Fitting a minibinder to a halobacterial polyketide cyclase domain

This site poses a problem of mixed chemistry. Leucines, isoleucines and aromatic rings lie beside arginine and lysine, so a binder has to cover oily surface without stranding charges away from water. The target is a polyketide cyclase / dehydrase and lipid transport protein from Halobacteria, or possibly one domain of it.

Target sequence: MREVARSRFVSATPAELDHLLTPRRLVEYEGSFSVDSVDERNGETVVTASGPGLQFQLRFESRANGYYYEQAGDLGPFEAMETTVTVDRENEGSQVTMESRVALSLSIPFADRIAGWKRRGELDRALDTLAAEC

Starting binder: KKKKKDDDDDDAEELLEAFKANKKQLPILGKARKALDKLAKKLAESGASEKARKKVKRLKSQANFIYNLLLGYIKHLEKKLKKAQ

Predicted complex (target, then binder):
């Protein structure tokens, strides 16, 4: 698995971010997939997302100051993907950190680098989009 | 101060190595995609178990995703190599 992390200061307090950092918005901010549905049940949130030729689910768990989410089932874009979003109060805004672990299913040269590149792009887009909406 | 821990800061030599290796992988992955497609059709025609068909479908979807991801990565490397000139 490849580990990637991105962090950015945004001009919103953690309380102000409650409206922006939602499971639906996180998937939308990443910019790779559309959200088909959001289902809340038994203390978890399941987002169904889709792209060309692919539909999959992401399972979200709330954390004290952010979210954890992972690819659910067998039909996702990665062999495995987990992400933790952490929001820390910083002066008059917040430091938002996204940490991901990703793996591709095929053993090809530079597979981990490719997975990391893809995920870093998604995390950067998510943080940039979040910052623009603050 | 958080430091980037990724491959964005690779030097030109590493970028060229990755570019060459991935360009060689593209036709290999293409052949694997075609083989998985043929296997999926064979399993459907032969009445293979649902478990076997689902596994091959999963492999097909992942191979397709990886193939398209590889195309994007090669394009990204090509751009970075042009900037390094």
């Amino acid at each position: 698995m490849r580990e990637v992390a991105r962090s950015r200061f945004v001009s919103a307090t953690p309380a102000e971010l409650d409206h922006l950092l939602t499971p639906r918005r996180l998937v939308e901010y990443e910019g790779s997939f559309s959200v088909d549905s959001v289902d809340e049940r038994n203390g978890e949130t399941v987002v169904t997302a889709s792209g060309p030729g692919l539909q999959f689910q992401l399972r979200f768990e709330s954390r004290a100051n952010g979210y954890y989410y992972e690819q659910a089932g067998d039909l996702g874009p990665f062999e495995a993907m987990e992400t933790t979003v952490t929001v820390d109060r910083e002066n008059e805004g917040s430091q938002v950190t996204m940490e991901s672990r990703v793996a591709l299913s095929l053993s090809i040269p530079f597979a981990d680098r490719i997975a990391g590149w893809k995920r870093r792009g998604e995390l950067d887009r998510a943080l940039d989009t979040l910052a623009a909406e603050c | 101060k958080k430091k980037k821990k990724d491959d964005d800061d690779d030097d030109a030599e590493e970028l060229l190595e990755a570019f060459k290796a991935n360009k060689k992988q593209l036709p290999i992955l293409g052949k694997a995609r075609k083989a998985l497609d043929k296997l999926a059709k064979k399993l459907a025609e032969s009445g293979a178990s649902e478990k076997a068909r689902k596994k091959v479908k999963r492999l097909k979807s992942q191979a397709n995703f990886i193939y398209n991801l590889l195309l994007g990565y090669i394009k990204h490397l090509e751009k970075k190599l042009k900037k390094a000139q």

The 85-residue binder has a charged N-terminal loop followed by two helices. Each design is compared with the parent sequence, meaning the best one so far. All structures and binding outcomes here are computational estimates, and none has been measured.

Q: Would L69H and Y73G, both in the binder's second helix, hurt how it sticks to the target?

A: Yes, they are predicted to hurt badly. In the parent, Leu69 rests against target Leu104, Ile114, Trp117 and Lys118, while Tyr73 covers target Arg113, Ile114 and Trp117. The variant cannot be placed with confidence. Histidine adds polarity and glycine removes a ring and loosens the helix, so either could be responsible.

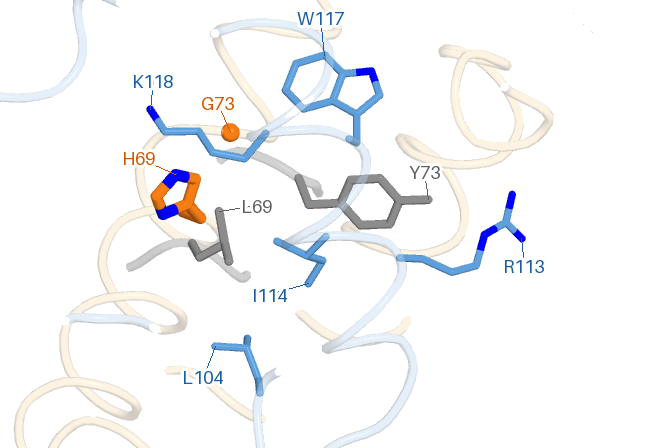
L69H and Y73G near target Leu104, Ile114 and Trp117, with old side chains gray, new ones orange and target residues blue. Only one of the repeated predictions is pictured each time, with dashes for its possible hydrogen bonds; the description keeps to bonds found in a majority of the models.

Q: Claim: D7S, in the binder's loop, makes a better predicted binder than the parent. Agree or disagree?

A: Disagree; it comes out about equal. Asp7 only grazes target Arg113 and serine finds no lasting partner, so the charge seems to contribute little here. Binder Gln62 and Ile66 lose contact with target Ser105 and Leu104, respectively, at no evident cost.

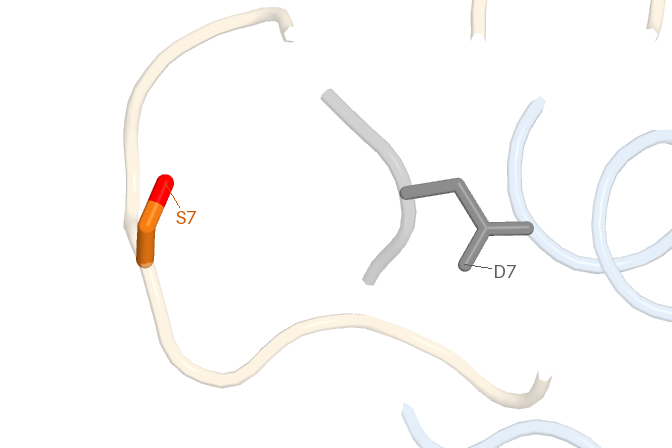
D7S, with the old binder overlaid on the new pose and no target residue near enough to draw.

Q: Does I66H, in the second helix, compromise recognition of the target?

A: No, predicted recognition improves. Ile66 touches target Leu104 and Leu106, whereas histidine keeps only Leu106. Elsewhere, binder Gln25 gains target Ile108, Leu29 gains Leu106, and Ser61 hydrogen-bonds to the Gly53 backbone, although the binder's links to target Asp74 and Ser105 lapse. The benefit may come from this resettling more than from the ring itself. I66H joins the parent sequence.

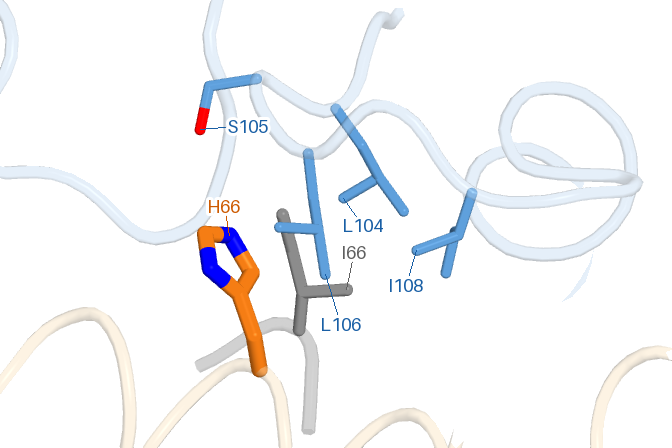
I66H beside target Leu104, Ser105, Leu106 and Ile108.

Q: Rank D8A in the loop plus Y73E in the second helix against the parent: which binds more strongly?

A: The parent, by a wide predicted margin. Asp8 merely brushes target Trp117 and Arg120, while Tyr73 lies across Arg113, Ile114 and Trp117. No reliable pose emerges for the variant. Glutamate might complement an arginine but covers oily surface poorly, making Y73E the likelier, though unproven, cause.

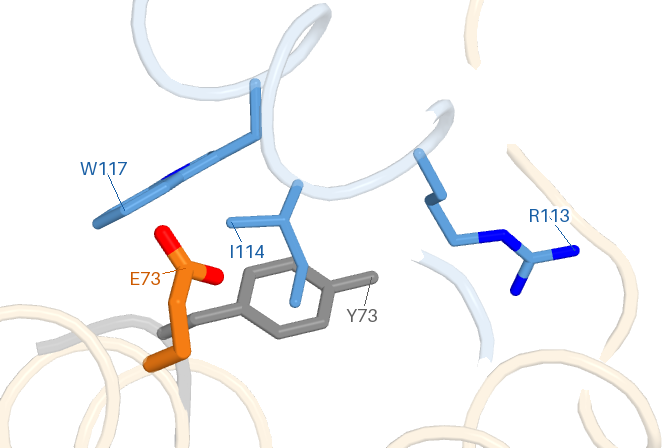
Y73E overlaid on the earlier pose, near target Arg113, Ile114 and Trp117.

Q: Estimate whether D6L in the loop and F65L in the second helix improve, impair or maintain binding.

A: They likely maintain it. Leu6 gives up the aspartate's salt bridge to target Arg6 and its contact with Arg120. Phe65 reaches target Leu54, Pro77 and Lys118, but leucine retains only Pro77. The contacts do not explain why these losses cost so little.

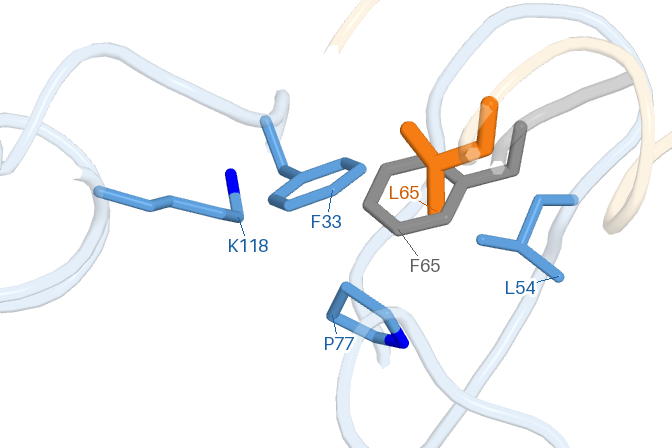
F65L among target Phe33, Leu54, Pro77 and Lys118.

Q: For binding, is D7Q in the loop with L69F in the second helix an improvement or a regression?

A: A large predicted regression. In this parent, Asp7 forms a salt bridge with target Arg2, and Leu69 nestles among target Leu104, Ile114, Trp117 and Lys118. The variant has no dependable pose. Phenylalanine is hydrophobic too, so its shape may be the trouble, although the lost loop charge could contribute.

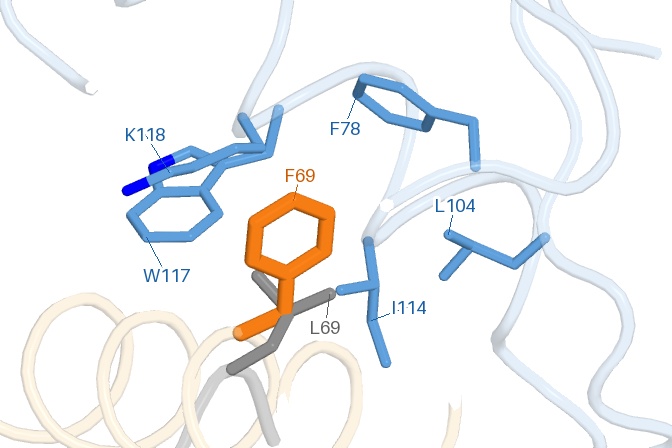
L69F among target Phe78, Leu104, Ile114, Trp117 and Lys118.

Q: Would Q25W in the first helix and Y73R in the second hurt how the binder sticks?

A: Yes, the predicted harm is severe. Gln25 lies against target Ile108 and Pro109, and Tyr73 against Arg113, Ile114 and Trp117, but the variant's placement is too uncertain to trace contacts. Tryptophan may crowd the target loop, and arginine would bring positive charge beside target Arg113. Their effects cannot be separated.

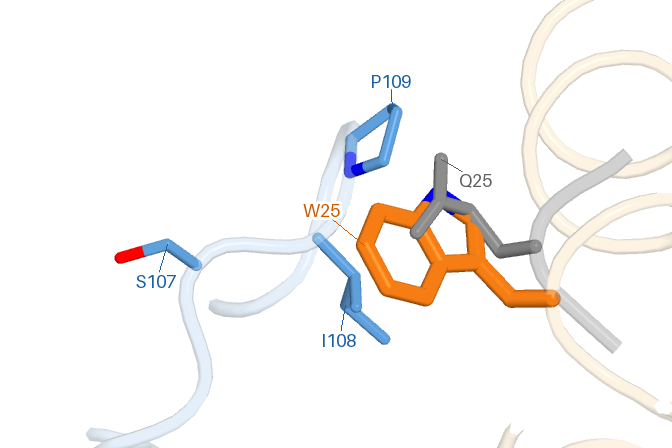
Q25W beside target Ser107, Ile108 and Pro109.

Q: Claim: A21E in the first helix with L69Y in the second makes a better predicted binder. Agree or disagree?

A: Disagree; it is expected to bind worse. Glu21 keeps the alanine's contact with target Phe110 but loses Pro109. Tyr69 retains target Leu104 and Lys118 and gains Pro77, while leaving Ile114 and Trp117. A ring may fit the leucine's space poorly, though the new charge beside Phe110 is also suspect.

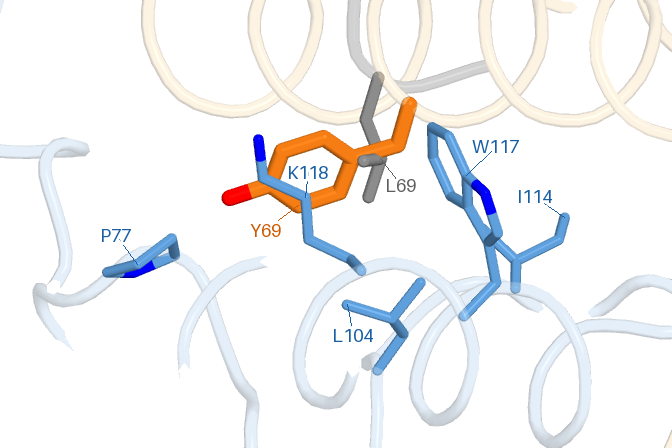
L69Y among target Pro77, Leu104, Ile114, Trp117 and Lys118.

Q: Do A18I in the first helix and R58N in the second compromise recognition?

A: No, recognition is predicted to improve. Ala18 touches target Phe110, and the larger isoleucine also reaches Arg113. Asn58 only skims target Leu75, which the arginine leaned on. Binder Asp7 and Glu14 gain salt bridges to target Arg113. Added hydrophobic cover and less positive charge could both help at this basic site. Both mutations are carried forward.

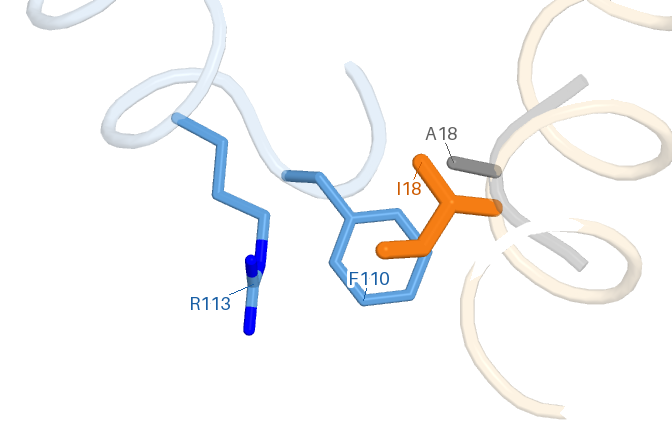
A18I beside target Phe110 and Arg113.

Q: Rank Q25T in the first helix plus S61G in the second against the parent: which binds more strongly?

A: The variant appears stronger in the prediction. Thr25 preserves the contacts with target Ile108 and Pro109. Gly61 gives up the serine's hydrogen bond to the target Gly53 backbone, but binder Asn58 now settles against target Leu75 and hydrogen-bonds to its backbone. Smaller side chains may permit a closer fit, though neither is tested alone. Both enter the parent sequence.

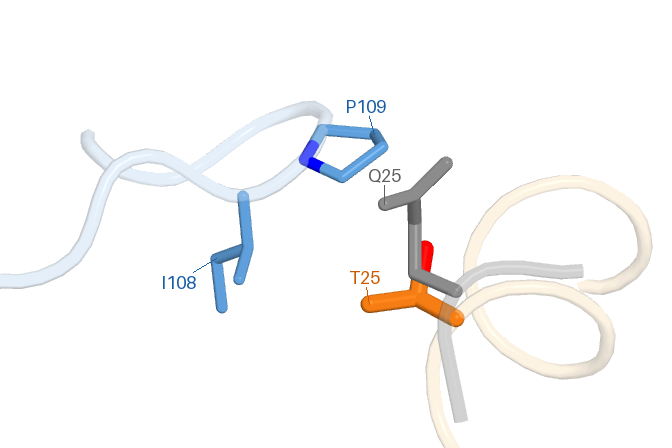
Q25T beside target Ile108 and Pro109.

Q: Estimate whether D6E, in the loop, improves, impairs or maintains binding.

A: It likely maintains it. Asp6 has no stable partner in this parent, and the longer glutamate forms a salt bridge with target Arg120, while binder Phe65 loses target Phe33. An exposed ion pair on a flexible loop may be worth little.

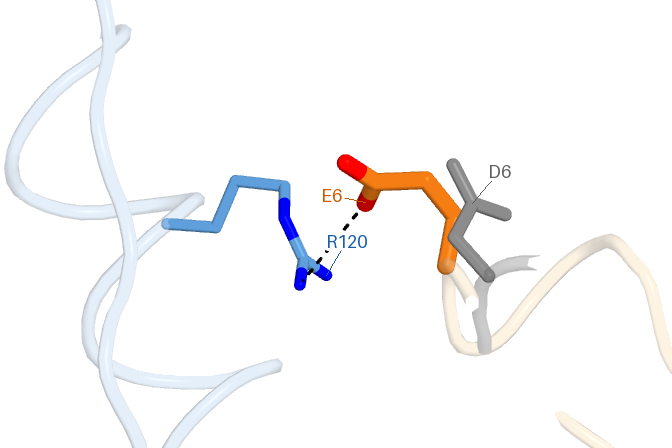
D6E beside target Arg120.

Q: For binding, is N22K in the first helix an improvement or a regression?

A: A predicted regression. Asn22 lightly touches target Pro109, Phe110 and Ile114, whereas lysine makes no lasting contact. Binder Ile18 loses target Phe110 and Arg113, and Asp7 loses Arg2, although Glu17 gains a salt bridge to Arg113. A long, positive side chain may unsettle the packing near this arginine.

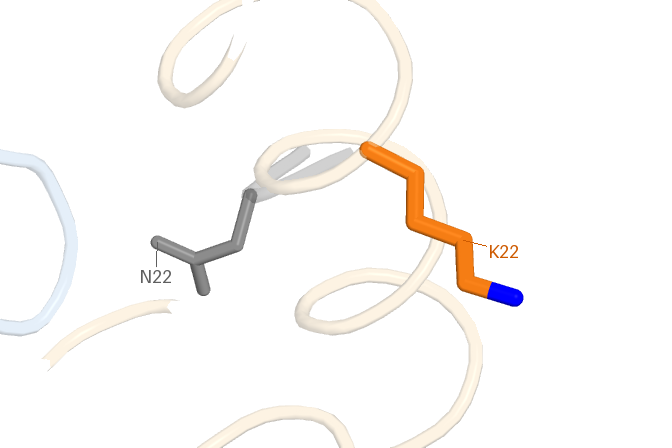
N22K, with the old binder overlaid on the new pose and no target residue near enough to draw.

Q: Would D10E, in the loop, hurt how the binder sticks?

A: No, it likely has no real effect. Both acids form a salt bridge with target Arg113, and glutamate adds some packing against it. Either chain length seems to serve.

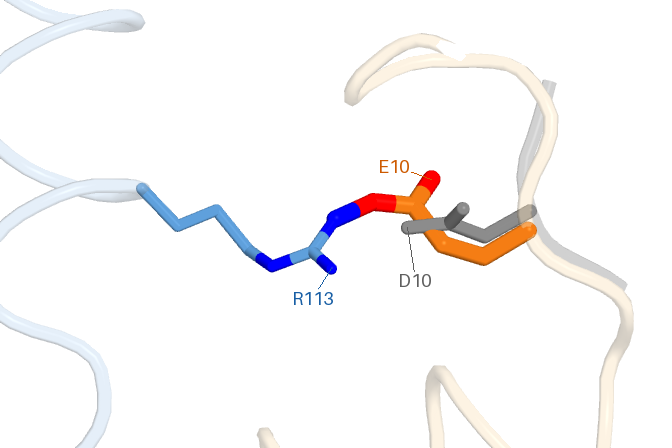
D10E beside target Arg113.

Q: Claim: K4D in the loop with K34D in the first helix makes a better predicted binder. Agree or disagree?

A: Disagree; it is computed to be about equal. Neither lysine engages the target steadily, nor does Asp34. Asp4 forms salt bridges with target Arg6 and Arg120, but binder Asp7 loses its bridge to target Arg2. The loop may simply be trading one pairing for another.

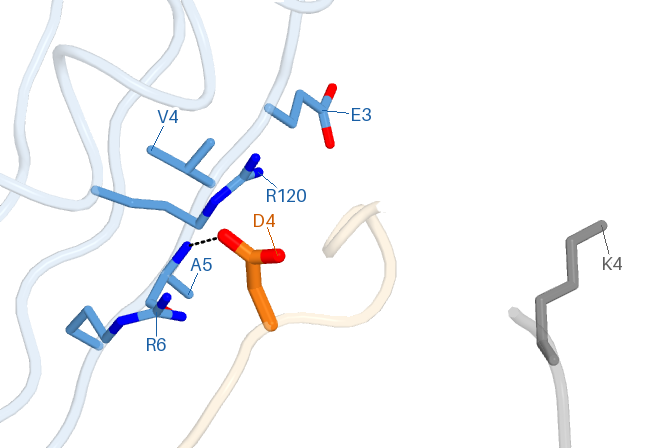
K4D near target Val4, Ala5, Arg6 and Arg120, with the old binder overlaid on the new pose.

Q: Do D6E in the loop and G72D in the second helix compromise recognition?

A: No, predicted recognition is essentially unaffected. Glu6 only brushes target Arg120 this time, where Asp6 has no partner. Asp72 rests against target Trp117, which glycine scarcely reaches. Burying part of a carboxylate may cancel the value of that added contact.

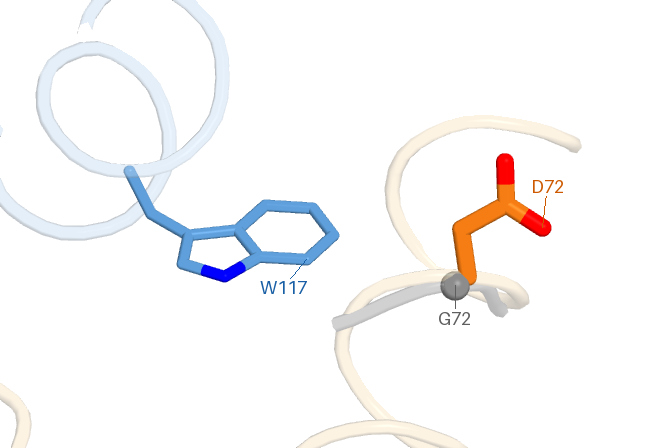
G72D beside target Trp117.

Q: Rank F65V plus H66Y, both in the second helix, against the parent: which binds more strongly?

A: The parent is predicted to bind more strongly. Val65 keeps target Leu54 and Pro77 but loses the phenylalanine's contacts with Phe33 and Lys118. Tyr66 holds target Leu104 and exchanges Leu106 for Ile108, and binder Asn58 loses its hydrogen bond to target Leu75. Valine's weak helix preference or tyrosine's bulk could be responsible.

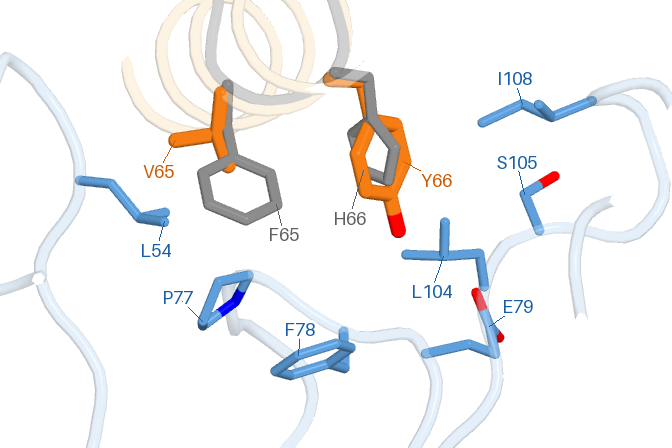
F65V and H66Y near target Leu54, Pro77, Leu104 and Ile108.

Q: Estimate whether F65M and L70F, both in the second helix, improve, impair or maintain binding.

A: They likely impair it greatly. Met65 retains target Phe33, Leu54 and Pro77, losing Lys118. Phe70 presses on target Ile108, which leucine hardly touches, while binder Ala21 and Thr25 lose target Phe110 and Pro109, respectively. The new ring may displace the first helix, but methionine's share is unknown.

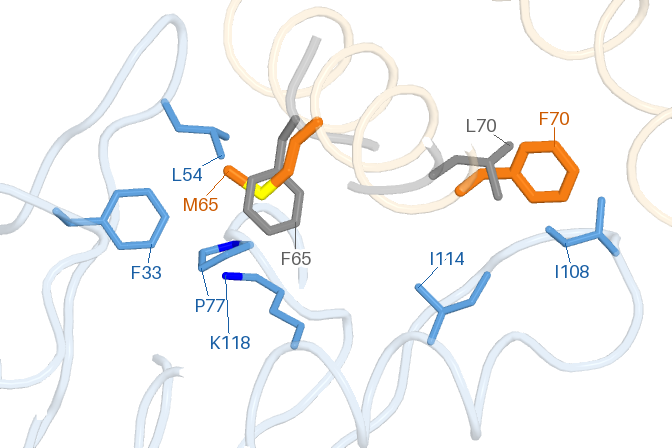
F65M and L70F near target Phe33, Leu54, Pro77, Ile108 and Ile114.

Q: For binding, is N22S in the first helix with F65W in the second an improvement or a regression?

A: Neither; it is predicted to perform on par. Ser22 drops the asparagine's faint contacts. Trp65 keeps target Phe33, Leu54 and Pro77 and trades Lys118 for Phe78 and Leu104. Meanwhile binder Thr25 loses target Ile108 and Pro109, and Tyr73 loses Arg113, perhaps offsetting the wider ring.

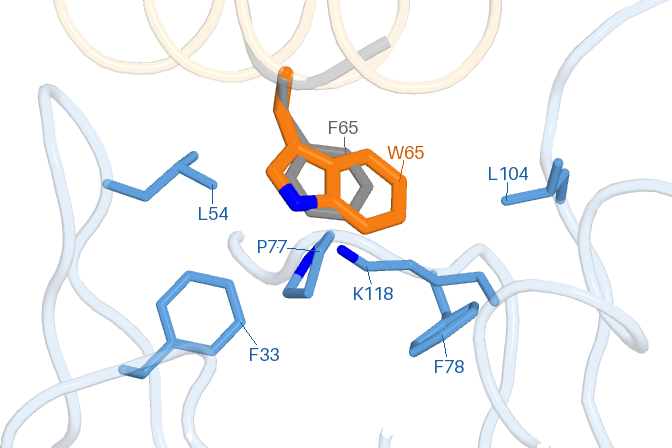
F65W among target Phe33, Leu54, Pro77, Phe78, Leu104 and Lys118.

The best design carries A18I, Q25T, R58N, S61G and I66H. It is predicted to bind far better than the starting binder, with a confidently modelled interface.

Final binder: KKKKKDDDDDDAEELLEIFKANKKTLPILGKARKALDKLAKKLAESGASEKARKKVKNLKGQANFHYNLLLGYIKHLEKKLKKAQ

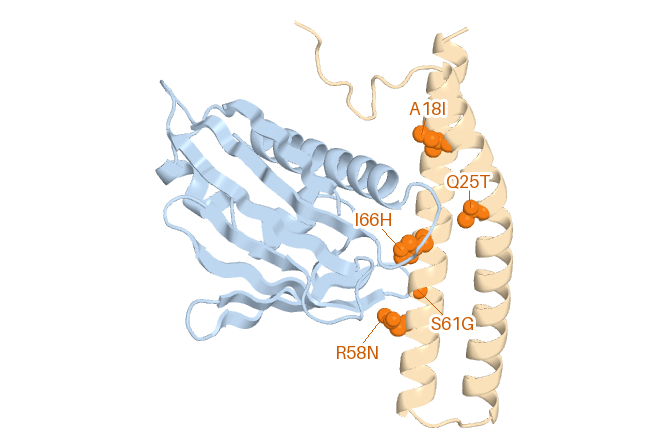
The final complex, with the target pale blue, the binder pale orange and the side chains that differ from the start as orange spheres.

The predictions favor a hydrophobic core on the second helix: Leu69 among target Leu104, Ile114 and Trp117, and Tyr73 across Arg113, Ile114 and Trp117. Every design replacing either fares worse, though always with a second mutation present. Position 65, facing target Leu54 and Pro77, suits phenylalanine and appears to tolerate leucine or tryptophan. Histidine is preferred to isoleucine at 66, beside target Leu106.

Around that core, the predictions favor Ile18 and Ala21 against target Phe110, Thr25 against Ile108 and Pro109, and a compact Gly61, with Asn58 and Gln62 bonding to the backbone around target Leu75. Loop acids such as Asp7 and Asp10 complement the target's arginines, but extra salt bridges bring no clear gain. The predictions argue against lysine at 22 and, less conclusively, against rings at 69 or 70 and glycine or a charged side chain at 73.